The starting design is a nanobody modelled against a Paenibacillus antirepressor protein C-terminal domain-containing protein, possibly a single domain of it. Its CDR3 lies along the target's strands, while CDR2 meets mostly helical residues.

Target sequence: MIDIEQVRERKKLRLDILAELYQLWFGGESSSLVGTKRDIYQERNTERHLAFHYLFGMKFIHIKPKDGEGMDEILSISITAEGIEFLESNLDNE

Starting design: QVQLQESGGGLVQAGGSLRLSCAASGTSVSKNNMGWYRQAPGKEREFVATIDRFGGTNYADSVKGRFTISRDNAKNTVYLQMNSLKPEDTAVYYCAVLLNDDDAKYYWGQGTQVTVSS

Numbering is sequential along each chain, not by an antibody scheme. In CDR3, Leu98 and Asn100 rest against target Val34. In CDR2, Thr50 and Asn58 hydrogen-bond to target Asp39, and Phe54 covers target Glu20 and Leu33. Every structure and binding effect described here is computed, not measured.

Each step edits the working design, the best nanobody so far, and only an improvement is carried forward. Residues belong to the binder unless marked as the target's.

## Step 1

Asp52 grazes target Asp39, and Asp102 grazes target Lys66. What does p.Asp52Trp + p.Asp102Gln do?

Prediction: The modelled interface deteriorates. Trp52 lies against target Leu33, Asp39 and Ile40, and the Gln102 backbone bonds to target Lys66, but Tyr37 loses its hydrogen bond to target Asp72. Covering an acid with a bulky ring may cost more than it returns.

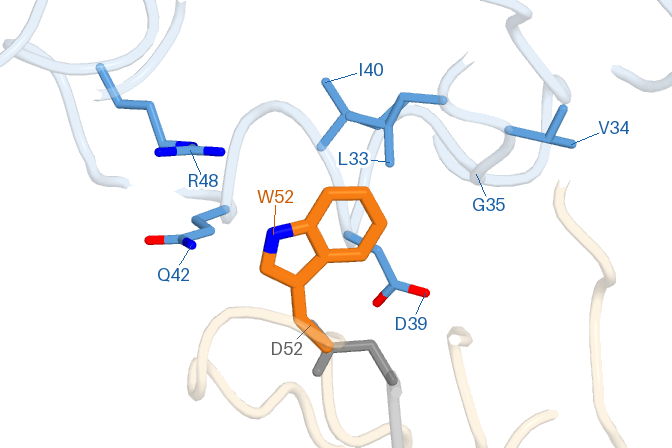
The edit p.Asp52Trp, old side chain gray and new orange, with target Leu33, Asp39 and Ile40 in blue. These views use one predicted model apiece and draw its polar contacts as dashes; only those that persist from model to model count as bonds in the text.

## Step 2

Asn33 hydrogen-bonds to the backbone of target Val34, and Phe54 covers target Glu20 and Leu33. How does p.Asn33Leu + p.Phe54Met fare?

Prediction: This is a better predicted binder and becomes the working design. Binder Leu33 rests on target Asp39, and Met54 on target Glu20. Arg53 gains a salt bridge to that glutamate and contact with target Leu33. Flexible methionine may make room for the arginine, though neither edit is tested alone.

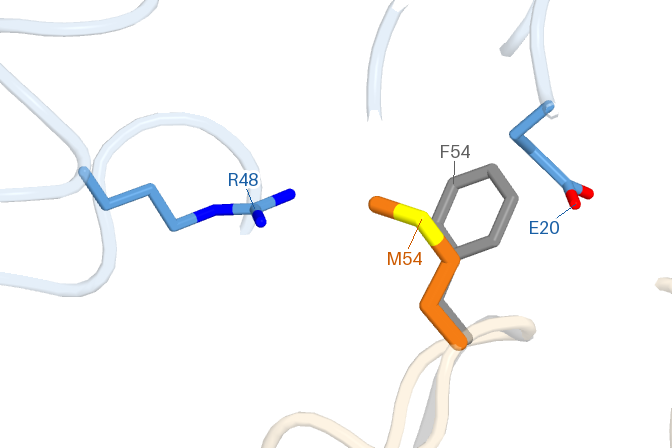
The edit p.Phe54Met near target Glu20 and Arg48, with the old binder laid onto the new pose.

## Step 3

Asn58 touches target Arg38 and bonds to its backbone, while Tyr106 skims target Thr36 and Ile74. What follows from p.Asn58Gln + p.Tyr106Arg?

Prediction: The pair is expected to enhance affinity, and both edits stay. Gln58 lies against target Arg38 and Asp39, and Arg106 lightly brushes target Thr36, Asp72 and Ile74. Longer reach at 58 or positive charge near an acid could account for the gain.

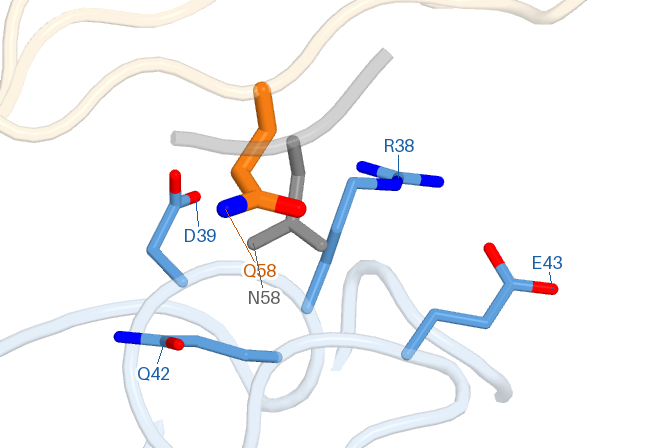
The edit p.Asn58Gln beside target Arg38 and Asp39.

## Step 4

Asp101 just reaches target Ser30 and Val34, and the Asp102 backbone bonds to target Lys66. What happens with p.Asp101Thr + p.Asp102Pro?

Prediction: The result is a poorer predicted binder. Proline keeps the backbone bond, but Ala104 leaves target Lys66, Arg53 leaves target Leu24, and Asp61 loses a salt bridge to target Arg44. A stiffer loop may shift how the binder sits.

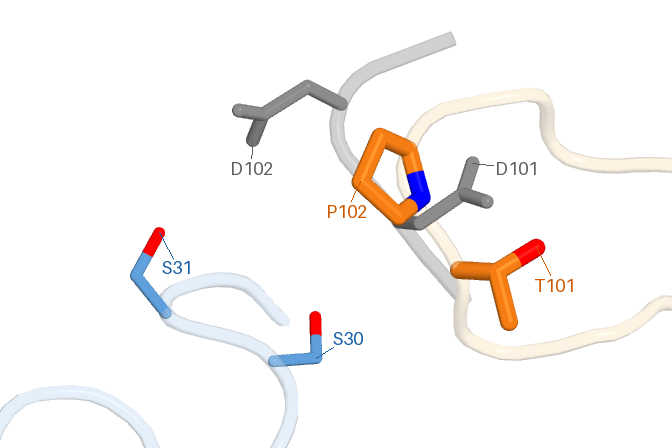
The edits p.Asp101Thr + p.Asp102Pro near target Ser30 and Ser31.

## Step 5

Asn100 hydrogen-bonds to target Ser30 and the backbone of target Ser32 and Val34. Asp102 and Ala104 both meet target Lys66. Where does p.Asn100Leu + p.Asp102Leu + p.Ala104Asp lead?

Prediction: The modelled interface deteriorates sharply, leaving no reliable placement for the binder. Leucine resembles asparagine in size but cannot make its side-chain hydrogen bonds, which plausibly contributes.

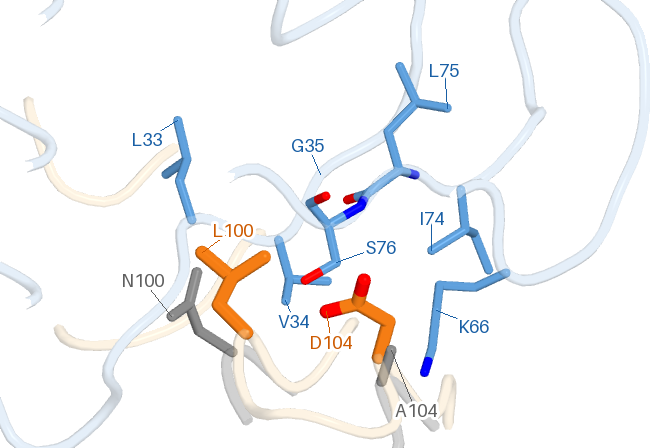
The edits p.Asn100Leu + p.Ala104Asp laid onto the earlier pose, near target Val34 and Lys66.

## Step 6

Ser28 has no lasting target contact, and Asp102 bonds through its backbone to target Lys66. What about p.Ser28Ile + p.Asp102Pro?

Prediction: These edits are expected to reduce affinity. Ile28 also finds no steady partner and Pro102 keeps the bond, so the contacts do not explain the loss.

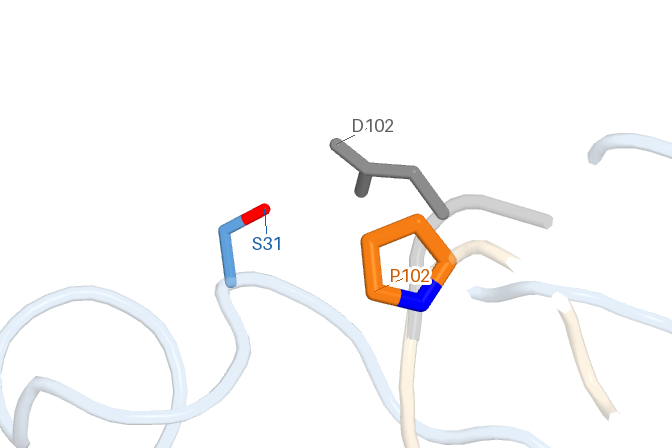
The edit p.Asp102Pro near target Ser31.

## Step 7

Lys31 forms a salt bridge with target Glu29, and Thr50 hydrogen-bonds to target Asp39. How does the complex respond to p.Lys31Arg + p.Thr50Ile?

Prediction: The variant is a far poorer predicted binder, with no dependable pose. Arginine preserves the charge, so suspicion leans toward isoleucine, which has no hydroxyl to offer the aspartate. Either edit could be responsible.

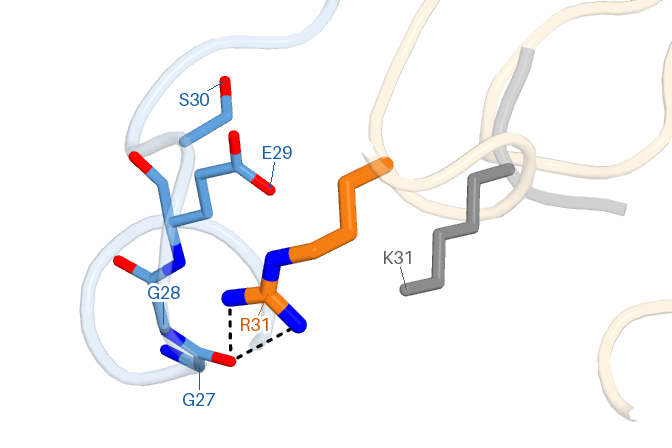
The edit p.Lys31Arg beside target Glu29 and Ser30.

## Step 8

Lys31 pairs with target Glu29, Asn100 bonds along the target strand at Ser32 and Val34, and Asp102 meets target Lys66. What comes of p.Lys31Asn + p.Asn100Met + p.Asp102Trp?

Prediction: Expected affinity falls steeply, and the binder's position becomes uncertain. Removing a charge and a hydrogen-bonding amide while adding a large ring probably disturbs several contacts at once.

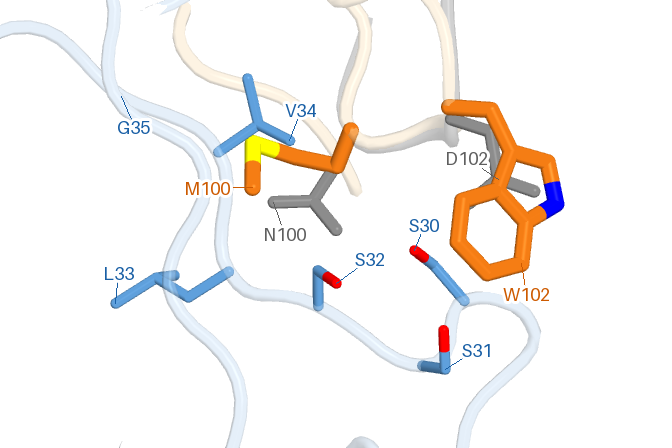
The edits p.Asn100Met + p.Asp102Trp laid onto the earlier pose, along target Ser30 to Gly35.

## Step 9

Binder Leu33 rests on target Asp39, while Met54 now only brushes target Glu20. What does p.Leu33Thr + p.Met54Asn bring?

Prediction: The modelled interface deteriorates. Asn54 gains a hydrogen bond to target Glu20, but Thr33 hardly reaches the aspartate, and Arg53 and Asn100 lose contact with target Leu24 and Leu33, respectively. The new bond apparently does not repay the lost packing.

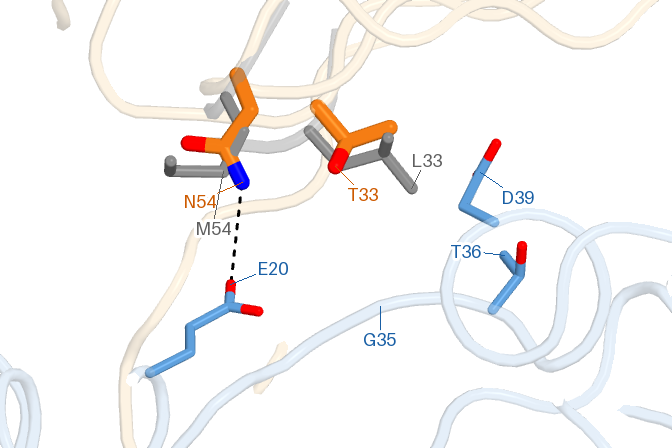
The edits p.Leu33Thr + p.Met54Asn with target Glu20 and Asp39.

## Step 10

Gln58 lies against target Arg38 and Asp39, and the Asp102 backbone holds target Lys66. Which way does p.Gln58His + p.Asp102Trp go?

Prediction: It gives a much poorer predicted binder that cannot be placed with confidence. A rigid ring may fit badly at either site, and the two effects cannot be separated.

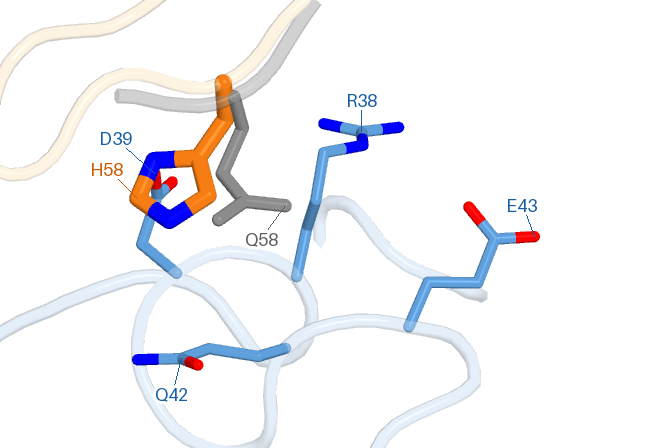
The edit p.Gln58His laid onto the earlier pose, near target Arg38 and Asp39.

## Step 11

Thr57 has no steady partner, Asp101 skims target Ser30 and Val34, and Asp102 bonds to target Lys66. What is the effect of p.Thr57Ile + p.Asp101Thr + p.Asp102Pro?

Prediction: The modelled interface improves, and all three edits enter the working design. Ile57 grazes target Gln42, while Thr101 and Pro102 keep the old contacts. Asp52 gains a salt bridge to target Arg48, and Arg53 and Met54 settle back onto target Leu33 and Glu20.

Only Ile57 distinguishes this variant from step 4, so it makes the difference in this background. Since it touches so little, it may act by positioning CDR2.

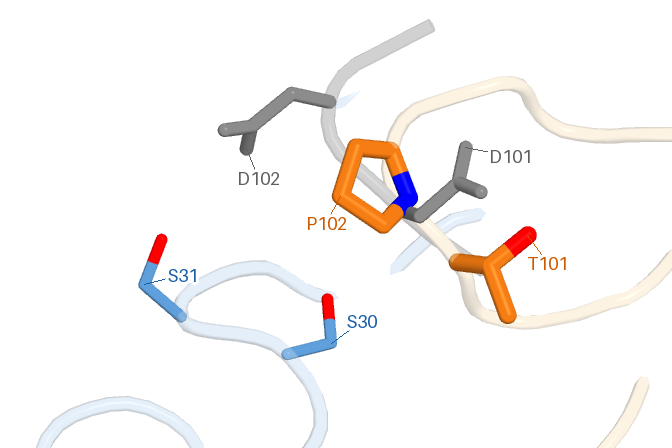
The edits p.Asp101Thr + p.Asp102Pro beside target Ser30 and Ser31.

## Step 12

Asp52 now pairs with target Arg48, and Ala104 touches target Lys66. How does p.Asp52Tyr + p.Ala104Gly compare?

Prediction: It is expected to reduce affinity greatly, and no trustworthy pose emerges. Tyrosine gives up the negative charge, while glycine removes a methyl group and may loosen CDR3.

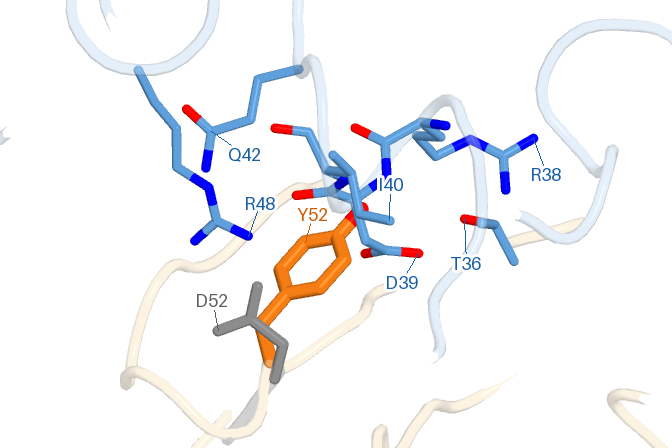
The edit p.Asp52Tyr laid onto the earlier pose, near target Asp39 and Arg48.

## Step 13

Binder Leu33 sits against target Asp39, and Asp52 bridges to target Arg48. What should we expect from p.Leu33Lys + p.Asp52Glu?

Prediction: The modelled interface deteriorates severely, without a settled pose. Both charges look complementary to their neighbours, but the longer side chains may not fit the available space.

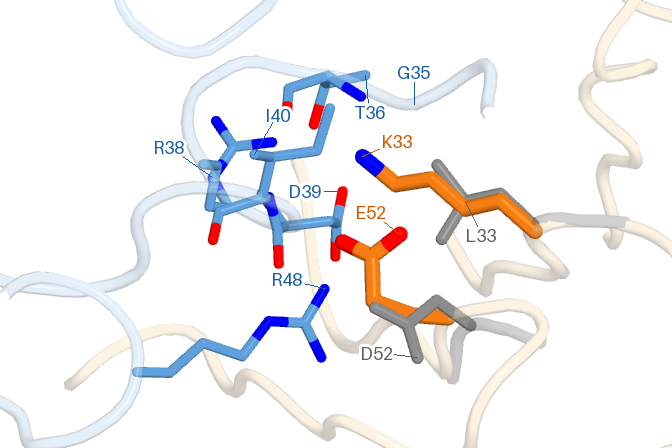
The edits p.Leu33Lys + p.Asp52Glu laid onto the earlier pose, near target Asp39 and Arg48.

## Step 14

Arg53 pairs with target Glu20 and leans on target Leu33. Leu98 covers target Val34, Gly35 and Ile74. What does p.Arg53Leu + p.Leu98Met change?

Prediction: A far poorer predicted binder results, its placement unresolved. Leucine cannot form the salt bridge, and methionine may match the nonpolar patch less well than a branched side chain.

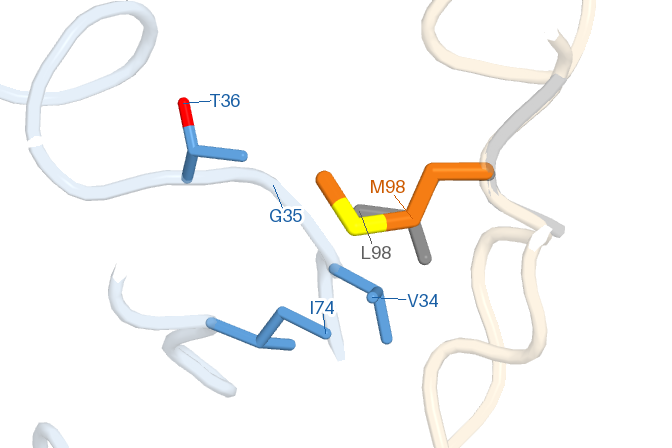
The edit p.Leu98Met laid onto the earlier pose, near target Val34, Gly35 and Ile74.

## Step 15

With Arg53 bridging to target Glu20 and the Pro102 backbone bonded to target Lys66, how does p.Arg53Lys + p.Pro102Trp turn out?

Prediction: Expected affinity drops heavily, and no pose is convincing. Lysine keeps the charge but lacks arginine's flat, hydrogen-bonding head. Trp102 also appears in steps 8 and 10, so it may be the cause instead.

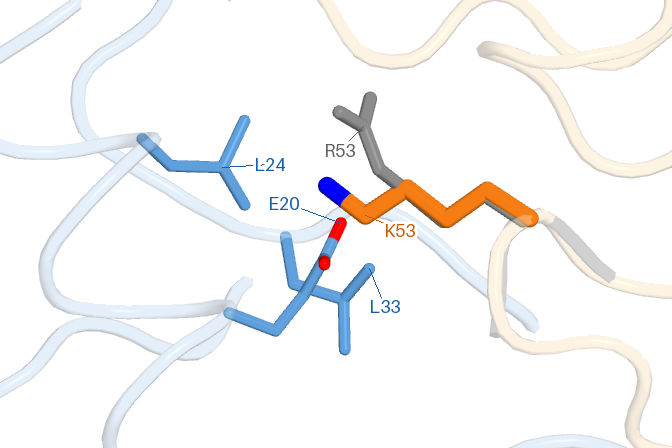
The edit p.Arg53Lys laid onto the earlier pose, near target Glu20, Leu24 and Leu33.

## Step 16

Asn100 bonds to the backbone of target Ser32 and Val34, and Ala104 touches target Lys66. What follows p.Asn100Thr + p.Ala104Ile?

Prediction: The modelled interface deteriorates markedly, leaving the contacts uncertain. Threonine is polar but may be too short to span those backbone groups, and isoleucine may crowd the lysine.

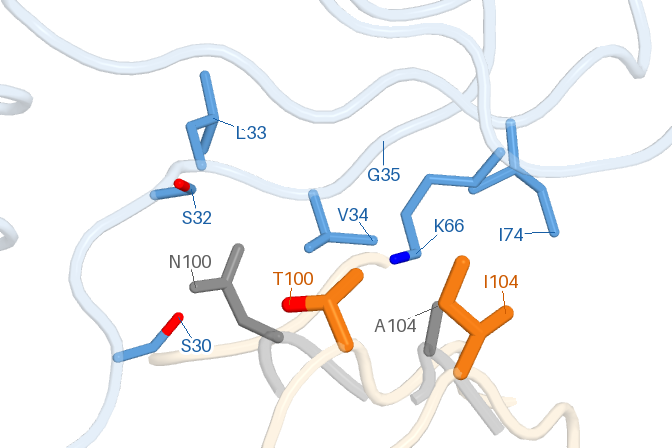
The edits p.Asn100Thr + p.Ala104Ile laid onto the earlier pose, near target Ser32, Val34 and Lys66.

## Step 17

Arg53 engages target Glu20, while Leu98 and Asn100 both meet target Val34. Where does p.Arg53Lys + p.Leu98Phe + p.Asn100Gly take the design?

Prediction: It becomes a much poorer predicted binder with no clear docking position. Glycine removes the amide altogether, though the larger ring at 98 and the lysine could share the blame.

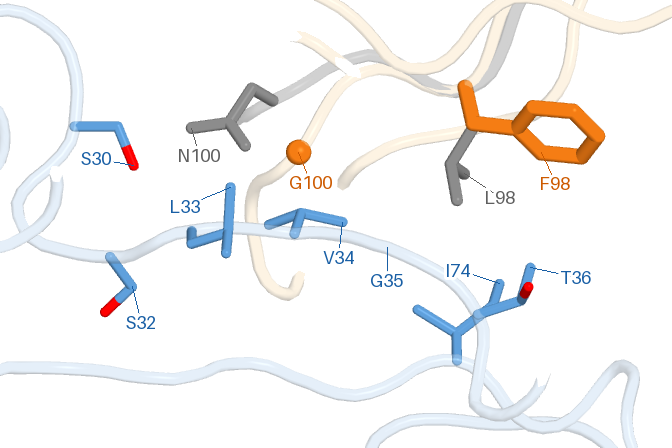
The edits p.Leu98Phe + p.Asn100Gly laid onto the earlier pose, near target Ser32, Val34 and Ile74.

## Step 18

Binder Leu33 touches target Asp39, and Asn100 bonds to the target backbone at Ser32 and Val34. What results from p.Leu33Val + p.Asn100Ser?

Prediction: The pair is expected to reduce affinity sharply. Val33 only skims target Val34, Gly35 and Asp39. Ser100 bonds through its own backbone to target Ser30, but the strand bonds are gone. Both side chains seem too short.

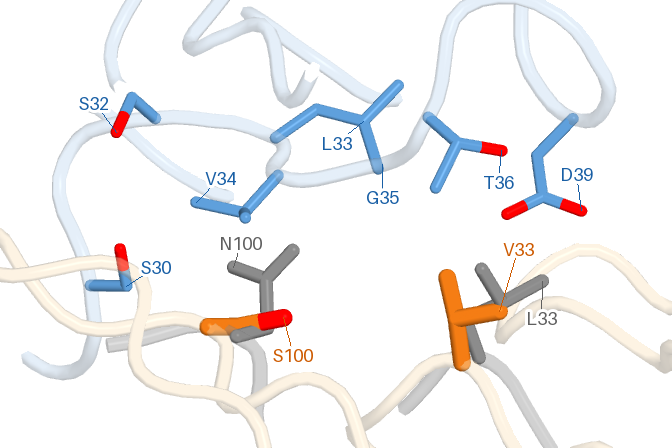
The edits p.Leu33Val + p.Asn100Ser with target Ser30, Val34 and Asp39.

## Step 19

Ile57 grazes target Gln42, and Gln58 rests on target Arg38 and Gln42. What does restoring the starting residues with p.Ile57Thr + p.Gln58Asn do?

Prediction: The modelled interface deteriorates. Those contacts persist, and Asn58 even adds a bond to the backbone of target Arg38. The contacts offer no explanation, although the direction agrees with steps 3 and 11.

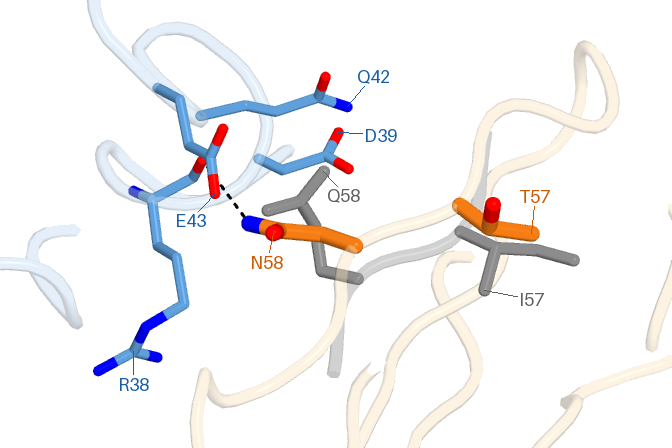
The edits p.Ile57Thr + p.Gln58Asn beside target Arg38 and Gln42.

## What the target favors

The best design comes from step 11 and carries p.Asn33Leu + p.Phe54Met + p.Thr57Ile + p.Asn58Gln + p.Asp101Thr + p.Asp102Pro + p.Tyr106Arg. It is a far better predicted binder than the start, with moderate confidence in its modelled interface.

Final design: QVQLQESGGGLVQAGGSLRLSCAASGTSVSKNLMGWYRQAPGKEREFVATIDRMGGIQYADSVKGRFTISRDNAKNTVYLQMNSLKPEDTAVYYCAVLLNTPDAKRYWGQGTQVTVSS

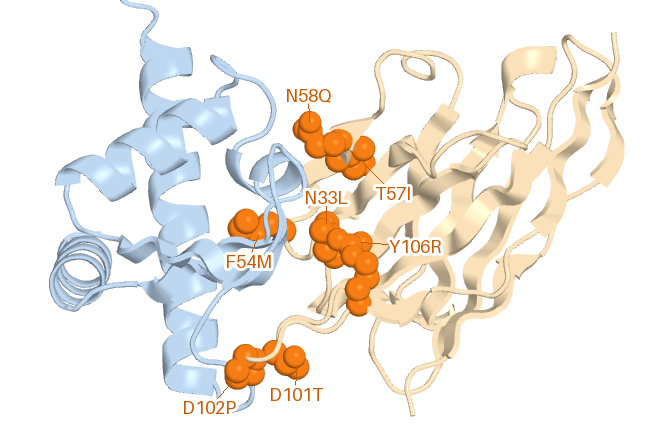
The final complex, target pale blue and binder pale orange, with side chains that differ from the start as orange spheres.

Along the target's strands, the predictions favor an amide at 100 that reaches the backbone of target Ser32 and Val34, a leucine at 98 over the nonpolar patch, and a small alanine at 104. Every variant replacing Asn100 fares far worse, although each carries other edits too.

Elsewhere they favor charges with the appropriate reach: Lys31, Asp52 and Arg53 face target Glu29, Arg48 and Glu20. Target Asp39 is met by the Thr50 hydroxyl and the nonpolar binder Leu33, and target Arg38 by Phe47 and Gln58, with Met54 and Ile57 completing the preferred CDR2.

With the caution that edits come in groups, the predictions argue against aromatic bulk at 52 or 102, shorter side chains at 33 or 100, and trading established packing for an extra hydrogen bond. Even an edit that preserves charge should not be assumed to preserve the fit.